# Shaping a nanobody interface against a SnoaL-like protein

The target is a SnoaL-like domain-containing protein from Actinomycetes, possibly just one domain of it. The site in question is a mostly helical surface with a few loop and strand residues.

Target sequence: MTTPLGQVQAFYTAARSADAVGLAKLLHPGFEAHTAPGMPCGAGGAFHGPDEALGRIWGAVYQEFETVPYPETWQETSDGTFVVTGHYRGTARSTGRAYEAEFVHLWRVADDKLSWLHQYTDTTRWNEALTPIERV

Starting nanobody (VHH) sequence: QVQLVESGGGMVQPGGSLRLSCAASGFTVNDYWMSWVRRAPGKGPEWVSYIFAGTDTPIYADSVKGRFTISRDNAKNTLYLQMNSLKPEDTALYYCARLGFDGGDFNIYWGQGTQVTVSS

The two are predicted to dock like this:
Amino acid sequence: MTTPLGQVQAFYTAARSADAVGLAKLLHPGFEAHTAPGMPCGAGGAFHGPDEALGRIWGAVYQEFETVPYPETWQETSDGTFVVTGHYRGTARSTGRAYEAEFVHLWRVADDKLSWLHQYTDTTRWNEALTPIERV
Amino acid sequence: QVQLVESGGGMVQPGGSLRLSCAASGFTVNDYWMSWVRRAPGKGPEWVSYIFAGTDTPIYADSVKGRFTISRDNAKNTLYLQMNSLKPEDTALYYCARLGFDGGDFNIYWGQGTQVTVSS
Repeated sequence: MTTPLGQVQAFYTAARSADAVGLAKLLHPGFEAHTAPGMPCGAGGAFHGPDEALGRIWGAVYQEFETVPYPETWQETSDGTFVVTGHYRGTARSTGRAYEAEFVHLWRVADDKLSWLHQYTDTTRWNEALTPIERV
Repeated sequence: QVQLVESGGGMVQPGGSLRLSCAASGFTVNDYWMSWVRRAPGKGPEWVSYIFAGTDTPIYADSVKGRFTISRDNAKNTLYLQMNSLKPEDTALYYCARLGFDGGDFNIYWGQGTQVTVSS
């Protein structure tokens, strides 16, 4: 049994268990993503279609971070947008630095698949975690 | 027309090494999300490593991190898995997989698998 909220919840379950295939299967073929422009690794901006989003957002981020988005609050707007707030917690692989970044994720669901994401996050935390202690 | 042919499996003692190869045809390996997946006896699939199109740094499952290395050779259109410090729990049928959206649906193309057996 699937519900729109259940599909959004399944995203966080997949992310928590590092289930990249399960995450990919949740995405609508018309998936659109907008991420905070200041995200590192080229992961900020607009991404069209699930393959572009998987590679340029999640692939790029997982290349540089071991991290999990932890959802904390859940709301639905009158027009059917799901609002999830929480924190990313993890470590940047290149520096070994731990970080925590707030997020707000706005989701829409179509045809029992995640069709739209808009991510807001504290990109300063992300970028600080990647910054070397000393310049070379 | 998409084909994936794995090779390089075999029997090896604990602590040993093997290199698996996946020869691809019908597509360019660097253009797709590629993975090595293993299935141990009586268990479901475990996605041991991923490499996304155009990325240089792969992702590994915790169970193999530091011991296994995924790579690709674009000139030979071949994906590799270097497995070091092998343990009995690494015994499994290892598959090469190509992942992505094809005609609007997420699809996985599999090879036939190559058996790795780690025992004394």

All structures and outcomes here are computed, and none has been confirmed by experiment. Numbering is sequential along each chain and follows no antibody scheme. Each step makes substitutions in the best binder so far, the incumbent, and is judged against it.

## Positions in CDR2 and CDR3

Step 1 is p.Thr55Ser in CDR2. The starting binder has no reliable placement on the target, so Thr55 has no contacts to assign. For predicted binding, the substitution is detrimental. The variant, a methyl group smaller, cannot be placed either, so the loss goes unexplained.

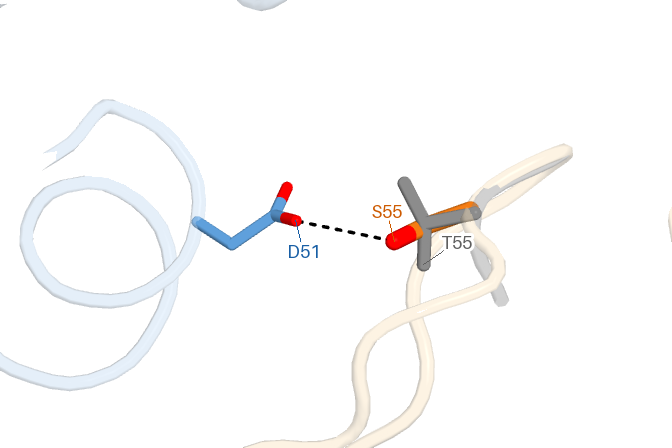
p.Thr55Ser near target Asp51, with the old binder laid onto the new pose, the old side chain gray, the new one orange and target residues blue. These views use one predicted model apiece and draw its polar contacts as dashes; some don't hold up in repeat predictions, and the text doesn't count them.

Step 2 pairs p.Tyr50Phe in CDR2 with p.Gly100Ala in CDR3, again without known contacts. My guess from the prediction is that the pair weakens binding. The pose stays uncertain, and the lost hydroxyl cannot be judged apart from the added methyl.

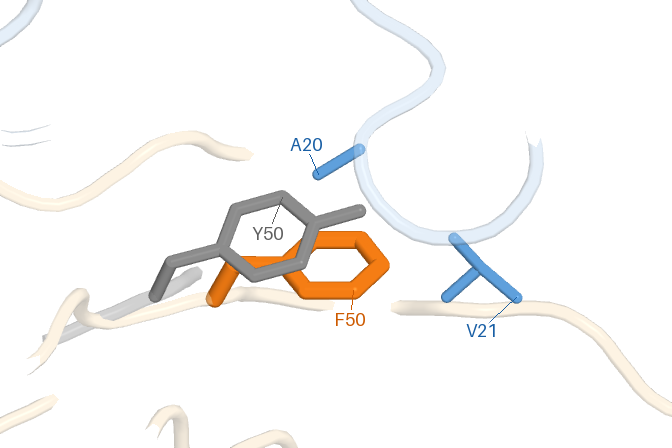
p.Tyr50Phe beside target Ala20 and Val21.

Step 3 replaces aromatic rings with no assigned partners, through p.Phe52Gln in CDR2 and p.Phe106Leu in CDR3. In this model, the binder appears worse at binding the target. No dependable pose emerges, and either substitution could be responsible.

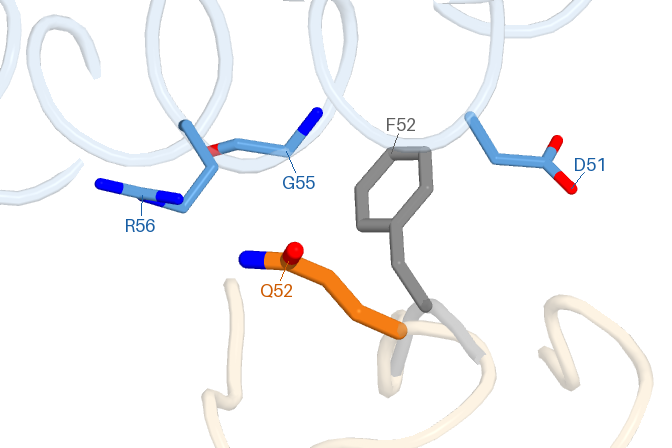
p.Phe52Gln with target Asp51, Gly55 and Arg56, the old binder laid onto the new pose.

Step 4 changes the same Phe106 alone, with p.Phe106Glu. The binder is predicted to hold the target less firmly. A charge may be a poor replacement for a hydrophobic ring, but there is no trustworthy geometry to check. The starting design remains the incumbent.

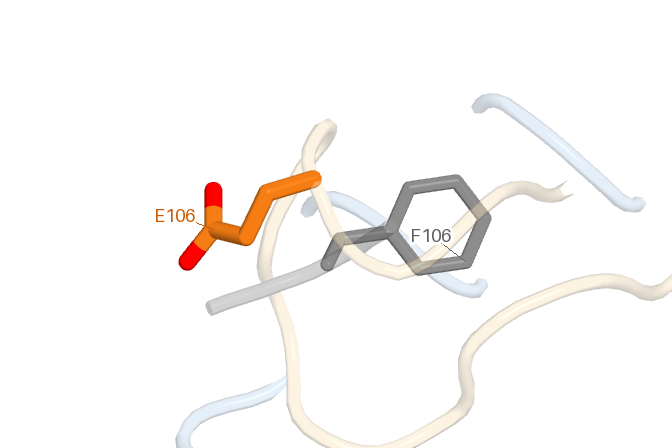
p.Phe106Glu, with the old binder laid onto the new pose and no target residue close enough to draw.

## The CDR3 loop and CDR1

Step 5 is p.Phe101Trp in CDR3, where the old ring's contacts are likewise undefined. Predicted affinity comes out far ahead, and this variant becomes the incumbent. The binder now has a credible pose, with Trp101 against target Ala24, Pro29, Pro50, Asp51 and Leu54. The larger indole probably covers this mostly nonpolar patch more fully than a phenyl ring can.

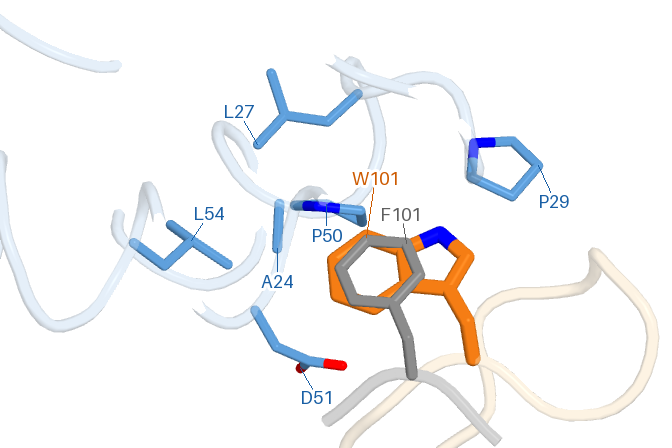
p.Phe101Trp among target Ala24, Leu27, Pro29, Pro50, Asp51 and Leu54.

Step 6, p.Trp33Leu, replaces a CDR1 ring that rests on target Ala20, Val21, Ala24 and Leu54. The computed effect is strongly detrimental, and the pose becomes uncertain again. Binder Trp33 shares target Ala24 and Leu54 with Trp101, so the rings likely form a joint hydrophobic surface that leucine is too small to complete.

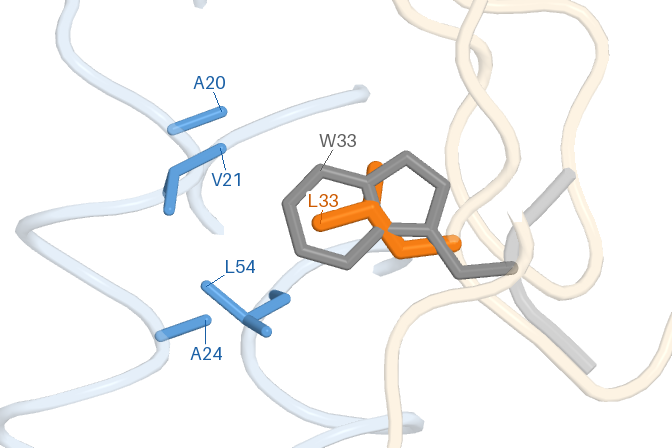
p.Trp33Leu with target Ala20, Val21, Ala24 and Leu54.

Step 7 is p.Gly100Glu, at a CDR3 glycine that only grazes target Asp51. I expect from the model that this weakens binding greatly. The variant cannot be placed reliably. Repulsion from target Asp51 is plausible, as is a need for glycine's small size or flexibility beside binder Trp101.

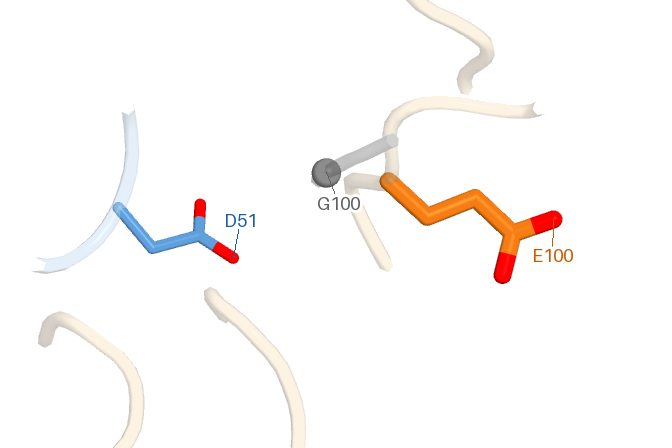
p.Gly100Glu next to target Asp51.

## The CDR2 stretch, alongside CDR3

Step 8 is p.Pro58Ala in CDR2, where the proline just brushes target Gln63. In this model the binder is far better at binding, and Ala58 joins Trp101 in the incumbent. The Ala58 backbone hydrogen-bonds to target Gln63. Packing also appears elsewhere: binder Tyr50 meets target Val21, binder Thr57 meets target Gly59, and binder Ile59 meets target Tyr62. Replacing proline restores a backbone NH and relaxes the chain, which probably lets the whole segment settle against the helix.

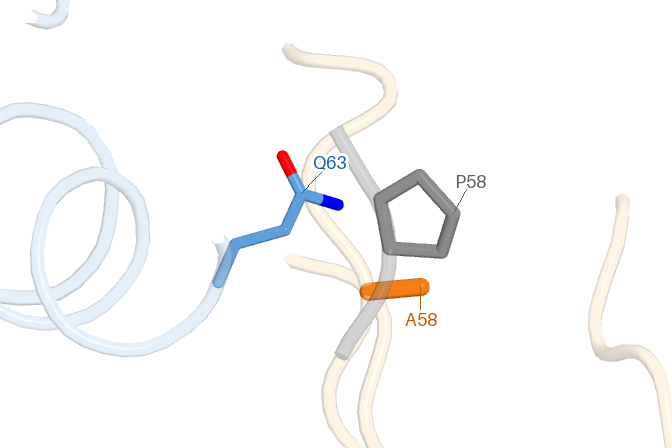
p.Pro58Ala beside target Gln63.

Step 9 combines p.Tyr50Arg and p.Trp101Leu. Binder Tyr50 lies on target Ala20 and Val21, while Trp101 covers the patch around target Pro29 and Pro50. The modelled binder holds the target much less firmly and loses its defined pose. Both substitutions remove aromatic surface from largely nonpolar contacts, though their shares of the loss cannot be separated.

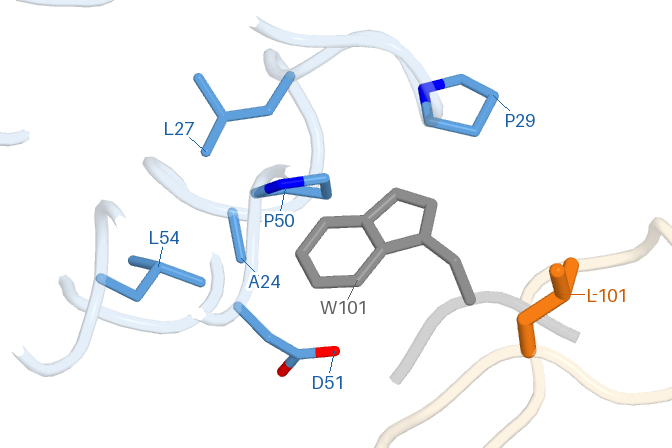
p.Trp101Leu near target Ala24, Pro29, Pro50 and Leu54, with the variant laid onto the earlier design's pose.

Step 10 is p.Asp56Pro, at a CDR2 residue in marginal contact with target Gln63. Predicted affinity falls behind the incumbent's. Proline makes the same faint contact, so the contacts offer no explanation, although a restricted backbone might.

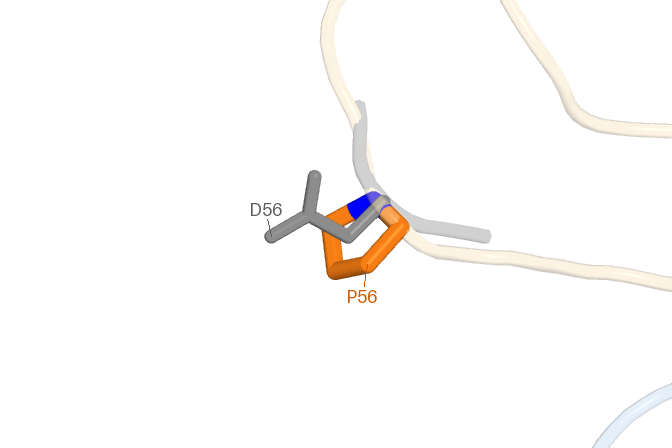
p.Asp56Pro, with no target residue near enough to be drawn.

Step 11, p.Ile59Pro, changes a CDR2 side chain that leans on target Tyr62 and Gln63. As far as predicted binding goes, it is highly detrimental. Binder Pro59 gives up those partners and sits against target Gly59. The likely cost is lost packing, perhaps with distortion of the backbone beside binder Ala58.

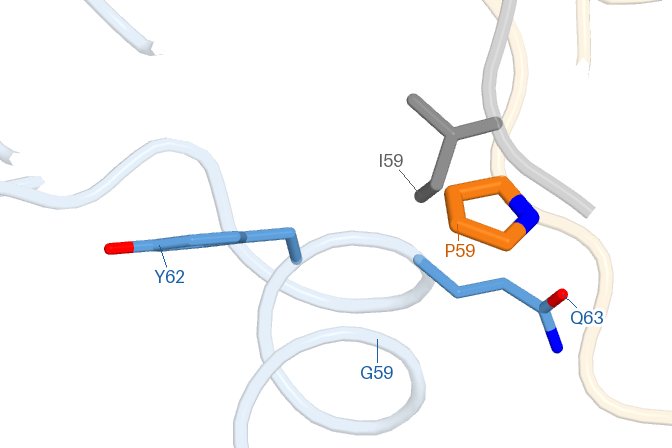
p.Ile59Pro with target Gly59, Tyr62 and Gln63.

Step 12 is p.Thr57Asn in CDR2, where threonine contacts target Gly59 and Gln63. My reading of the prediction is that it weakens binding. Yet Asn57 hydrogen-bonds to target Gln63 and the backbone of target Gly55, and lies against target Gly59 and Ala60. The contacts alone do not explain the loss. Possibly the new bonds fail to repay the cost of stripping water from the amide.

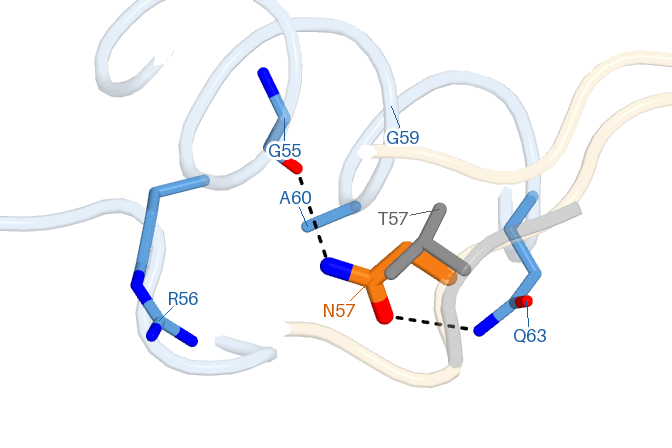
p.Thr57Asn among target Gly55, Arg56, Gly59, Ala60 and Gln63.

Step 13 is p.Leu99Ile, at a CDR3 leucine that scarcely reaches target Val21. The model leaves the binder much worse at binding. Isoleucine keeps that light touch, so the cause is not evident. Branching closer to the backbone may disturb the loop that presents Trp101.

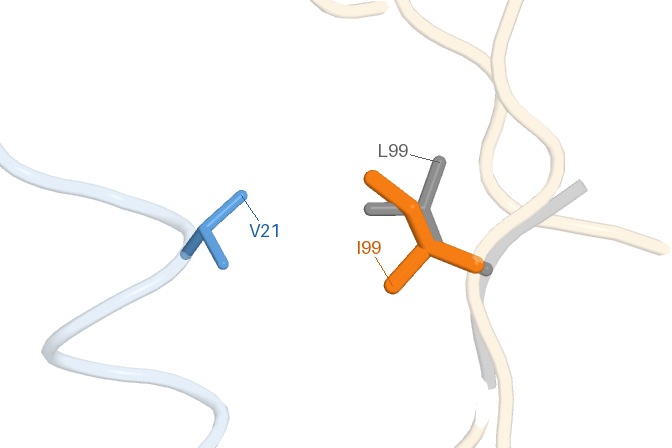
p.Leu99Ile near target Val21.

Step 14 pairs p.Thr57Val with p.Gly104Ala. Binder Thr57 sits against target Gly59 and Gln63, while Gly104 in CDR3 skims target Pro29. The binder is predicted to hold the target more firmly, and both substitutions enter the incumbent. Val57 rests on target Gly59 and Ala60, and Ala104 still only skims Pro29. Asparagine reached Ala60 too, so any benefit from valine may lie in being compact and nonpolar. Alanine could instead be steadying CDR3, and neither earns the credit alone.

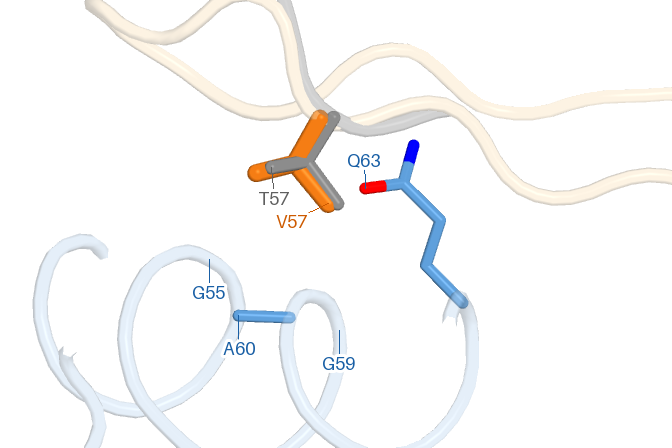
p.Thr57Val with target Gly55, Gly59, Ala60 and Gln63.

Step 15 combines p.Val57Tyr and p.Trp101Ile, changing the valine on target Gly59 and Ala60 and the indole on the patch around target Pro29 and Pro50. Computed affinity comes out far behind, with no reliable pose. As in step 9, an aliphatic residue at binder position 101 accompanies a large loss, but a bulky tyrosine crowding the helix could also contribute.

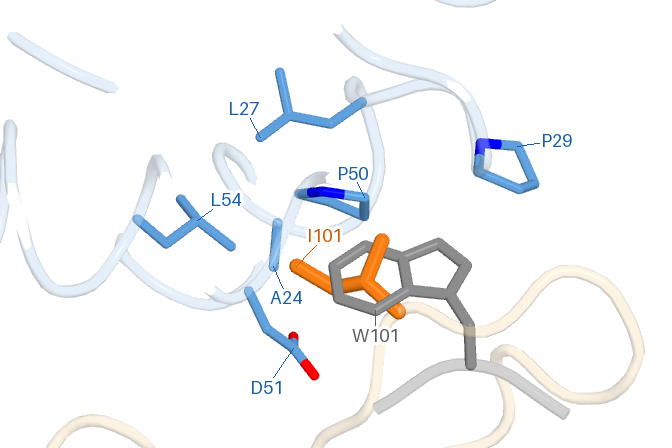
p.Trp101Ile among target Ala24, Leu27, Pro29, Pro50, Asp51 and Leu54.

## The whole interface

The best design overall is the step 14 variant, carrying p.Thr57Val, p.Pro58Ala, p.Phe101Trp and p.Gly104Ala. It is predicted to bind far better than the start, and its interface is modelled with confidence.

Final sequence: QVQLVESGGGMVQPGGSLRLSCAASGFTVNDYWMSWVRRAPGKGPEWVSYIFAGTDVAIYADSVKGRFTISRDNAKNTLYLQMNSLKPEDTALYYCARLGWDGADFNIYWGQGTQVTVSS

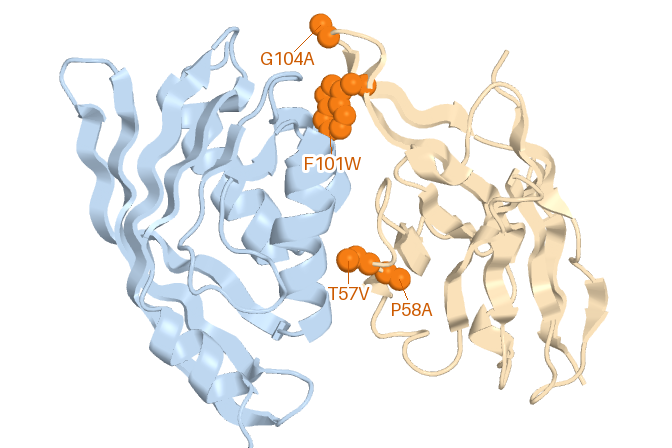
The final complex, with the target pale blue, the binder pale orange and side chains that differ from the start as orange spheres.

The predictions favor large aromatics over the target's nonpolar surface around Ala24 and Leu54, above all binder Trp33 and Trp101. Around them, binder Trp47 and Tyr50 cover target Val21, binder Phe52 lies along target Leu54, Gly55 and Gly59, and binder Phe106 meets target Ala24 and Lys25.

Along the target helix from Gly59 to Gln63, they favor a binder with Ala58 offering its backbone for a hydrogen bond, Ile59 reaching target Tyr62 and, less certainly, a compact nonpolar residue at 57. In CDR3, Leu99 and Gly100 are best kept despite their faint contacts.

The predictions disfavor proline at binder positions 56, 58 and 59, smaller side chains at 33 and 101, glutamate at 100 or 106, and asparagine at 57, even with its added hydrogen bonds. Binder Asp62 remains near target Glu66, and binder Lys65 near target Arg93, but whether relieving these like-charge pairings would help is untested.